Client: What surface does this nanobody cover on its target, a GNAT family acetyltransferase from Pseudovibrio?

The target is: MTLILSSDDAPHFLTQLCDWFAQEWGELDPVNLRQSDLEGPSPLLAISEEGKLIGGLAFTIAPEPQSTTNSIWINALLVAPEHRRKGIASKLVSAAEKAAALKGITELFVYTEYAALYTGCFWELLETKEGNSVLSKALEPRVREEPL

The starting nanobody is: EVQLVESGGGLVQPGGSLRLSCAASGFTSSRASMAWFRQAPGKEREGVSGIIGRRGRTYYADSVKGRFTISSDNAKNTVYLQMNSLRPEDTAVYYCARANFYGPPWLYVGFMEYWGKGTLVTVSS

This is the structural model for those sequences.
């Protein structure tokens, strides 16, 4: 059974996840959040039954489409190749919605080549250009506990 | 203290070529993702091409695919845009940008944290 955890609960995996992201999309400069009241959730981890990191998802702050208003975006989602096509990406997206809602975030955004993953999670497609899509999901605050 | 400086713009006839350069300085990593954007008069700034840091994967807008080539020299902290078969509609100020966002950010202005001042490319008879 795959566990979805906040990196706050298992911080020793965070370095490995960041290395995977950097290999896929390049290294980031140190984050410089200038006087923002907006705070996204910590990265999420997918952990196998054997206790290995098999995927993850991270958030960032960026302007909404055609706006100067900042919002929370999912900016990275990876699943290890040998664990793909098993619903892990969808579980990570659903956990991201829950984590954001718990922090009082009312809308999430994503930029992706894989719009079908998100429309399958009932995200709204906002635009598509050259194989990339922007989608959003309106969130309601949630105060419930569920097994993962 | 961080800086991106574009060069290589100019006037060129349709069908001609130019090579743009973007020198980066003051950044802690030479392997961050970089992109070229352009802004034509009266238009919004749009993504042209991007290159993913360590892997060197490249992306192109459909309008320039096959004509433009992005490359990097990480030892010199420099990114290049080779522009061939230039057309009048390629006339724009070209900007170098550096992403601080995971993923393939080259199409979306809002994912770029650092910008150069731009270099003008004019394609005209």
């Amino acid at each position: 059974m795959t566990l979805i955890l906040s990196s706050d609960d298992a911080p020793h995996f965070l370095t490995q996840l960041c290395d995977w992201f950097a290999q896929e999309w390049g290294e980031l400069d140190p984050v410089n959040l200038r006087q923002s009241d907006l705070e996204g959730p910590s990265p999420l981890l997918a952990i196998s039954e054997e206790g290995k990191l098999i995927g993850g998802l991270a958030f960032t702050i960026a302007p909404e489409p055609q706006s100067t208003t900042n919002s929370i975006w999912i900016n990275a989602l990876l699943v290890a190749p040998e664990h793909r096509r098993k619903g892990i990406a969808s579980k990570l997206v659903s956990a991201a919605e829950k984590a954001a809602a718990l922090k009082g975030i009312t809308e999430l955004f994503v930029y992706t080549e894989y719009a079908a993953l998100y429309t399958g999670c009932f995200w709204e497609l906002l635009e598509t250009k050259e194989g990339n899509s922007v989608l959003s999901k309106a969130l309601e605050p949630r105060v419930r506990e569920e097994p993962l | 203290e961080v800086q991106l400086v574009e060069s290589g713009g100019g006037l060129v006839q349709p069908g001609g070529s130019l090579r743009l350069s973007c020198a980066a300085s003051g950044f802690t990593s030479s392997r961050a993702s970089m992109a070229w954007f352009r802004q034509a008069p009266g238009k919004e700034r749009e993504g042209v091409s991007g290159i993913i840091g360590r892997r060197g994967r490249t992306y192109y807008a459909d309008s320039v695919k096959g004509r433009f080539t992005i490359s990097s020299d990480n030892a010199k902290n420099t990114v290049y845009l080779q522009m061939n078969s230039l057309r009048p509609e390629d006339t724009a100020v070209y900007y170098c940008a550096r992403a601080n966002f995971y993923g393939p950010p080259w199409l979306y202005v809002g994912f770029m944290e650092y910008w150069g001042k731009g270099t003008l490319v004019t394609v005209s008879s």

Consultant: It covers a helix and acidic loop running from target F21 to D29, plus neighbouring strands bearing W73, N75 and Y111. Numbering is sequential along each chain, with no antibody scheme. All structures and binding effects here are computed, so experiments might show something different.

Client: What should I expect from Y102H/E113Q in the binder's CDR3?

Consultant: Binding is likely much impaired relative to the start. Binder Y102 nestles among target F21, W25, L28, N75 and A76, while binder E113 only grazes target N32. The variant cannot be placed reliably. A smaller, more polar ring may suit that largely hydrophobic pocket poorly, though either substitution could be responsible.

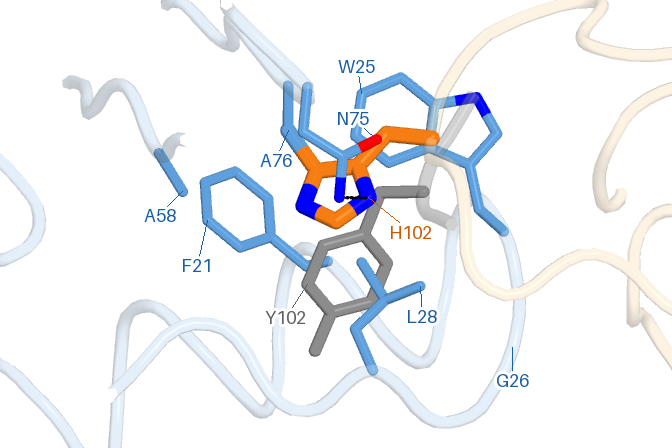
Y102H near target F21, W25 and L28, with the old side chain gray, the new one orange and target residues blue. Each close-up shows one of several predicted models, with close polar atoms joined by dashes; the text follows the consensus of the predictions, so the two can differ.

Client: Is F101Y a gain, a loss or neutral?

Consultant: Neutral, by prediction, so the start remains the current lead. Binder F101 rests against target T60, W73 and N75. Tyrosine keeps only T60, and binder P104 and L107 lose contacts with target Y111. The contacts don't explain why this costs so little.

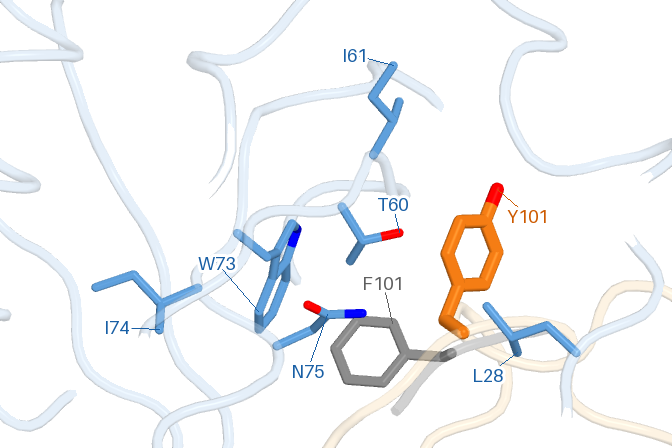
F101Y beside target T60, W73 and N75.

Client: Does S33E in CDR1 strengthen or weaken the complex?

Consultant: It greatly weakens the modelled complex. Binder S33 hydrogen-bonds to the backbone of target W25, and with glutamate no dependable arrangement emerges. A longer, negative side chain probably fits badly so near the backbone and the acidic loop.

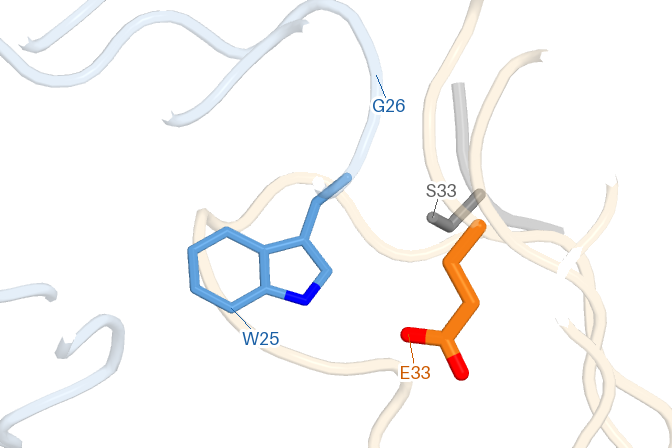
S33E beside target W25 and G26.

Client: Does F101V make the binder stickier?

Consultant: Yes, it is predicted to be stickier, and becomes the current lead. Valine keeps target T60 while giving up W73 and N75. Binder N100 gains a hydrogen bond to the target V31 backbone, and binder P104 and W106 meet target W25 and E113, respectively. Less bulk may let CDR3 settle differently, outweighing binder R55's lost salt bridge to target E24 and some lost packing by binder Y102.

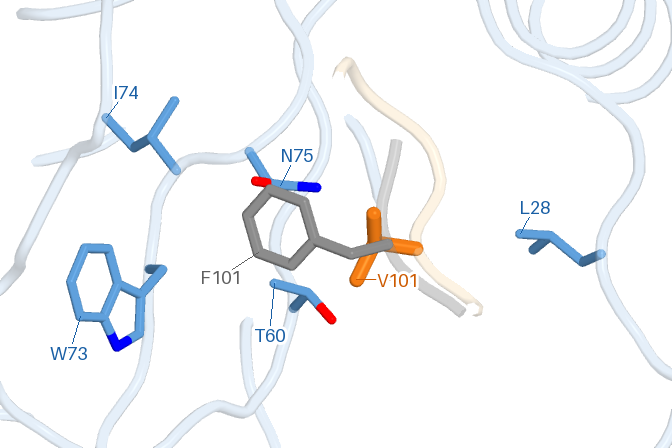
F101V near target T60, W73 and N75.

Client: What is the consequence of R57H/P104G?

Consultant: Sharply reduced predicted binding. In CDR2, R57 only brushes target E24, and histidine finds no lasting partner. Binder P104 leans on target W25, whereas glycine just skims target N75. Removing proline may cost both packing and loop rigidity, but its effect isn't isolated.

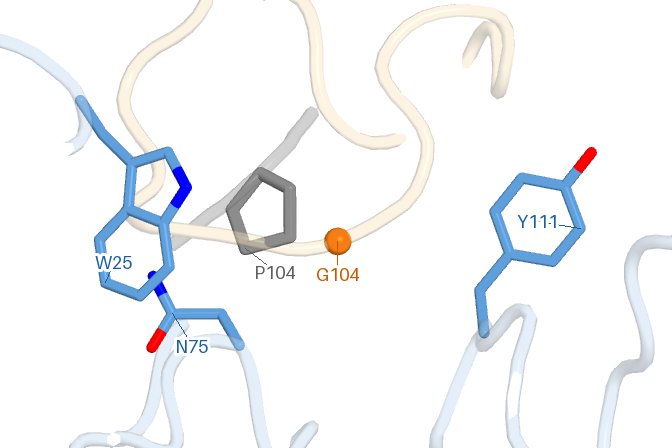
P104G among target W25, N75 and Y111.

Client: How does Y102N compare with the current lead?

Consultant: Binding is likely impaired. Tyrosine's packing against target F21 and L28 gives way to hydrogen bonds with target D29 and T60. The binder shifts, and its S29, S33 and R54 lose polar links to target W25 and E27. The new bonds seem a poor exchange for filling the pocket.

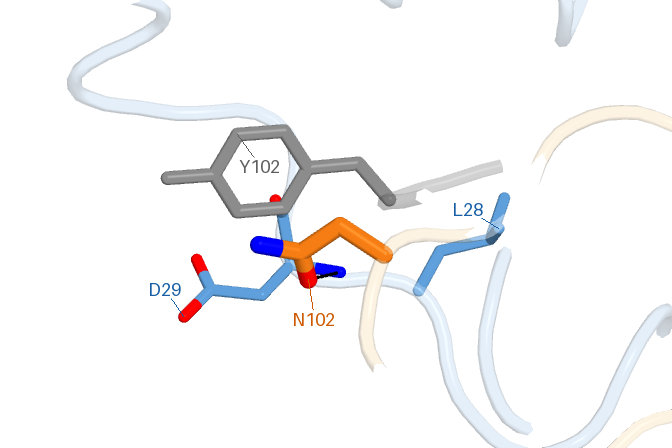
Y102N near target L28 and D29, with the old binder laid onto the new pose.

Client: How would you label G103F/F111Q?

Consultant: A large predicted loss, with no trustworthy binding geometry. Binder G103 lies lightly against target W25, N75 and A76, and binder F111 covers target A62, W73 and Y111. Crowding at the first site or lost aromatic packing at the second could explain it.

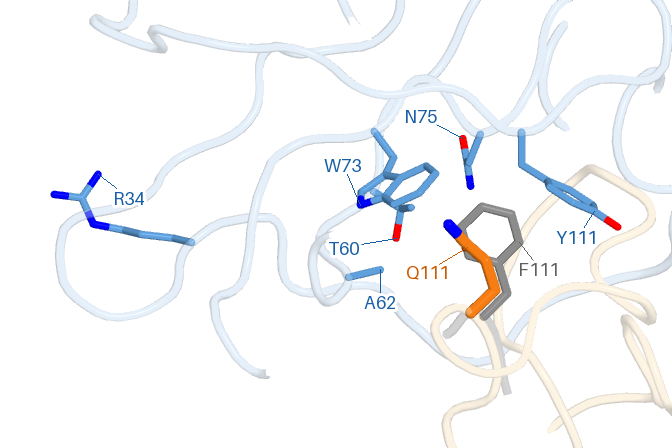
Binder F111Q facing target A62, W73 and Y111.

Client: Is the complex stronger or weaker with N100V/Y102W?

Consultant: Weaker, as modelled. Tryptophan keeps target F21 and L28, adds C18, W25 and A76, and bonds to the G26 backbone. Valine touches target N32 but forfeits asparagine's hydrogen bonds to the target D29 and V31 backbone. Binder R98 also loses its salt bridge to target D29. Those losses may outweigh a fuller pocket.

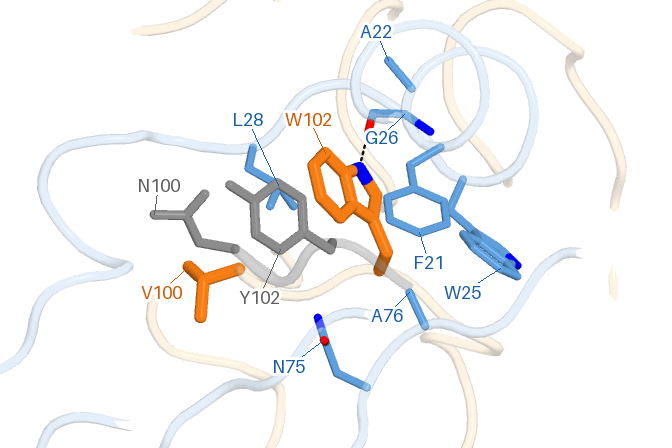
N100V/Y102W with target F21, W25, G26 and L28.

Client: Is Y102S/P104I any stickier?

Consultant: No, it is expected to be far less sticky, and its placement is unresolved. In the current lead, Y102 meets target F21 and L28, and binder P104 meets target W25. Serine probably leaves the pocket underfilled, while isoleucine may alter the loop's turn.

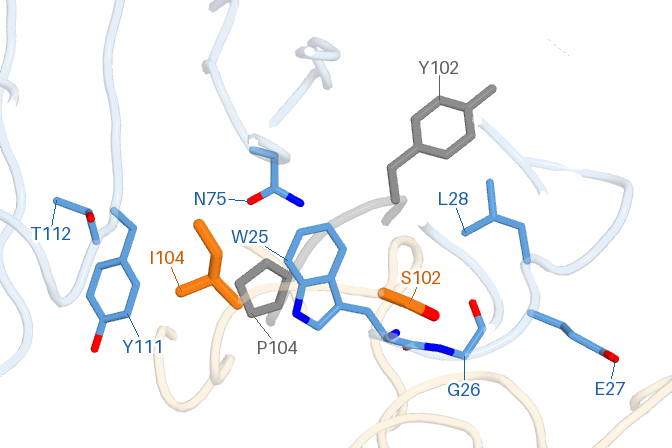
Y102S/P104I laid onto the earlier design's pose, near target W25, L28 and N75.

Client: How would you summarise Y102W/P105S?

Consultant: Enhanced predicted binding, so both substitutions join F101V in the current lead. Tryptophan extends tyrosine's contacts to target C18 and W25. It also hydrogen-bonds to the target G26 backbone, while its own backbone bonds to target N75. Binder P105 has no stable partner, and serine only grazes target Y111. The larger ring, here with binder N100 intact, is a plausible cause, although serine may help by relaxing the loop.

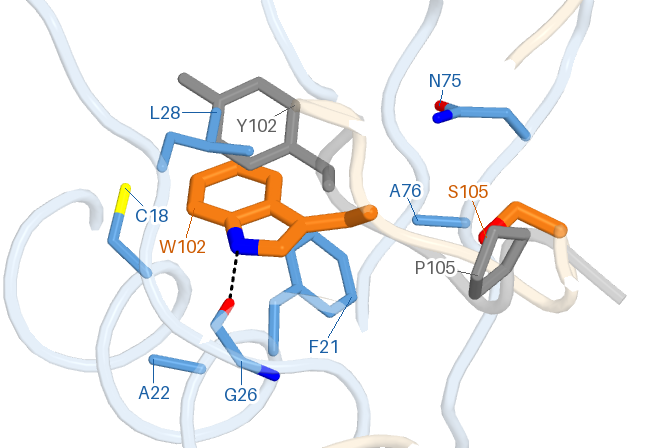
Y102W/P105S with target C18, F21, G26, L28 and N75.

Client: What is the outlook for G103E/F111V?

Consultant: Binding is likely severely impaired, and no convincing complex forms. Binder G103 now shares a backbone hydrogen bond with target N75, where glutamate may not fit. Valine is probably too short to replace binder F111 against target A62, W73 and Y111. The two effects can't be separated.

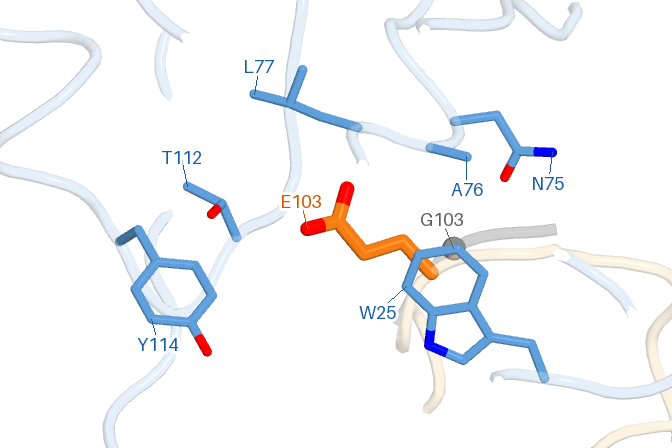
G103E near target W25, N75 and A76.

Client: Gain, loss or neutral for F27N/G103W?

Consultant: A large computed loss. In CDR1, F27 has only glancing contact with target D29 and N32, and asparagine has none that persists. Tryptophan trades glycine's backbone bond with target N75 for one with W25, and binder N100 loses its hold on target L28 and D29. This suggests that added bulk displaces CDR3, though F27N may contribute.

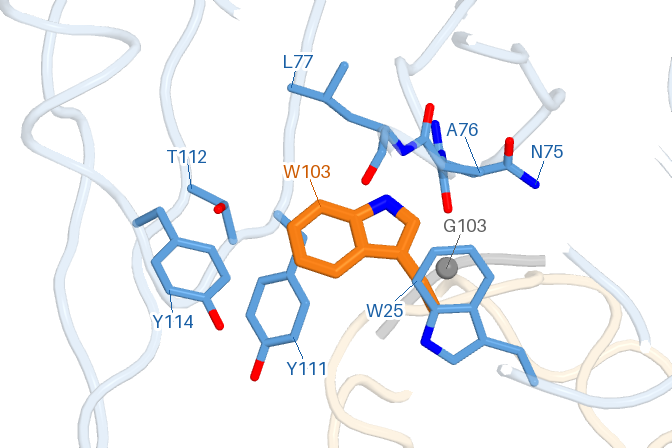
G103W among target W25, N75, A76 and Y111.

Client: Does N100V/P104D strengthen or weaken binding?

Consultant: It is predicted to weaken it. Binder N100 lies against target L28 and D29 and bonds to the backbone of D29 and N32, while valine scarcely engages that loop. Aspartate hydrogen-bonds to target W25 but gives up proline's packing against W25 and Y111. Both substitutions plausibly mismatch their surroundings.

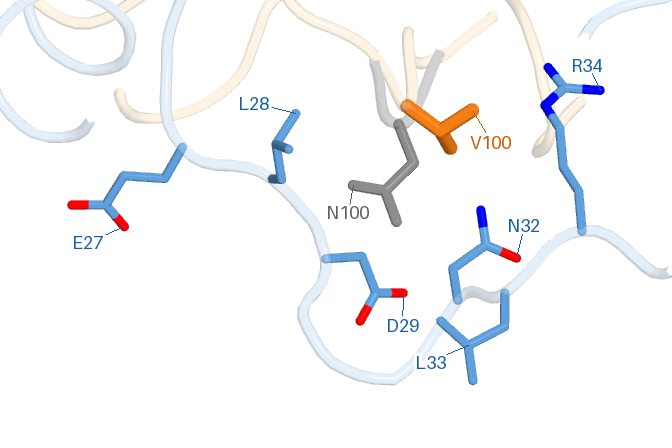
N100V beside target L28, D29, N32 and R34.

Client: Does Y114L make the binder stickier?

Consultant: No, it is modelled as about equally sticky and isn't kept. Binder Y114 touches and hydrogen-bonds to target N32. Leucine instead meets target L33, as does binder E113, so new packing may offset the lost bonds.

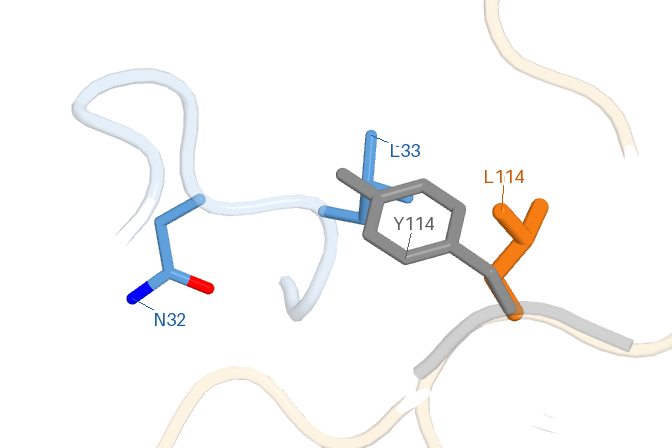
Binder Y114L beside target N32 and L33.

Client: What does V101L/L107G do?

Consultant: It enhances predicted binding and is carried forward. Valine's packing against target T60 becomes leucine's light contact with L28, T60 and N75. Binder L107 rests on target E130, whereas glycine just brushes target Y111. These thinner contacts don't explain the gain. It may be indirect, since binder W102 now reaches target A22 and the binder W106 backbone bonds to target Y111.

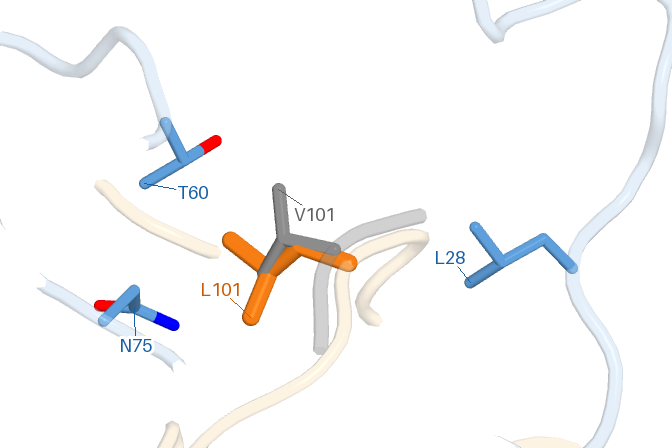
V101L near target L28, T60 and N75.

Client: Which design is best overall?

Consultant: The one carrying F101L/Y102W/P105S/L107G, which has a confidently modelled interface and is predicted to bind far better than the start.

Its sequence is: EVQLVESGGGLVQPGGSLRLSCAASGFTSSRASMAWFRQAPGKEREGVSGIIGRRGRTYYADSVKGRFTISSDNAKNTVYLQMNSLRPEDTAVYYCARANLWGPSWGYVGFMEYWGKGTLVTVSS

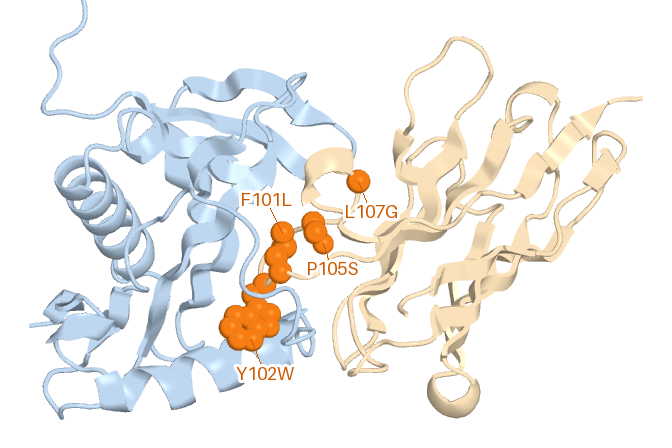
The whole final complex, with the target pale blue, the binder pale orange and side chains that differ from the start as orange spheres.

Client: So what does this target want from a binder?

Consultant: The predictions favor a large aromatic at binder position 102, filling the pocket lined by target C18, F21, A22, W25 and L28. They favor an aliphatic residue at binder 101 and accommodate small ones at 105 and 107.

They also favor keeping binder N100 for hydrogen bonding to the target loop's backbone, G103 for its small size, and P104 and F111 for packing against target aromatics, although that evidence comes from paired substitutions. At the rim, binder S33 bonds to the target W25 backbone, while binder R54 and R55 pair with target E27 and E24.

The predictions argue against glutamate at binder 33, smaller polar residues at 102, bulk at 103, and removing the rings at 104 or 111.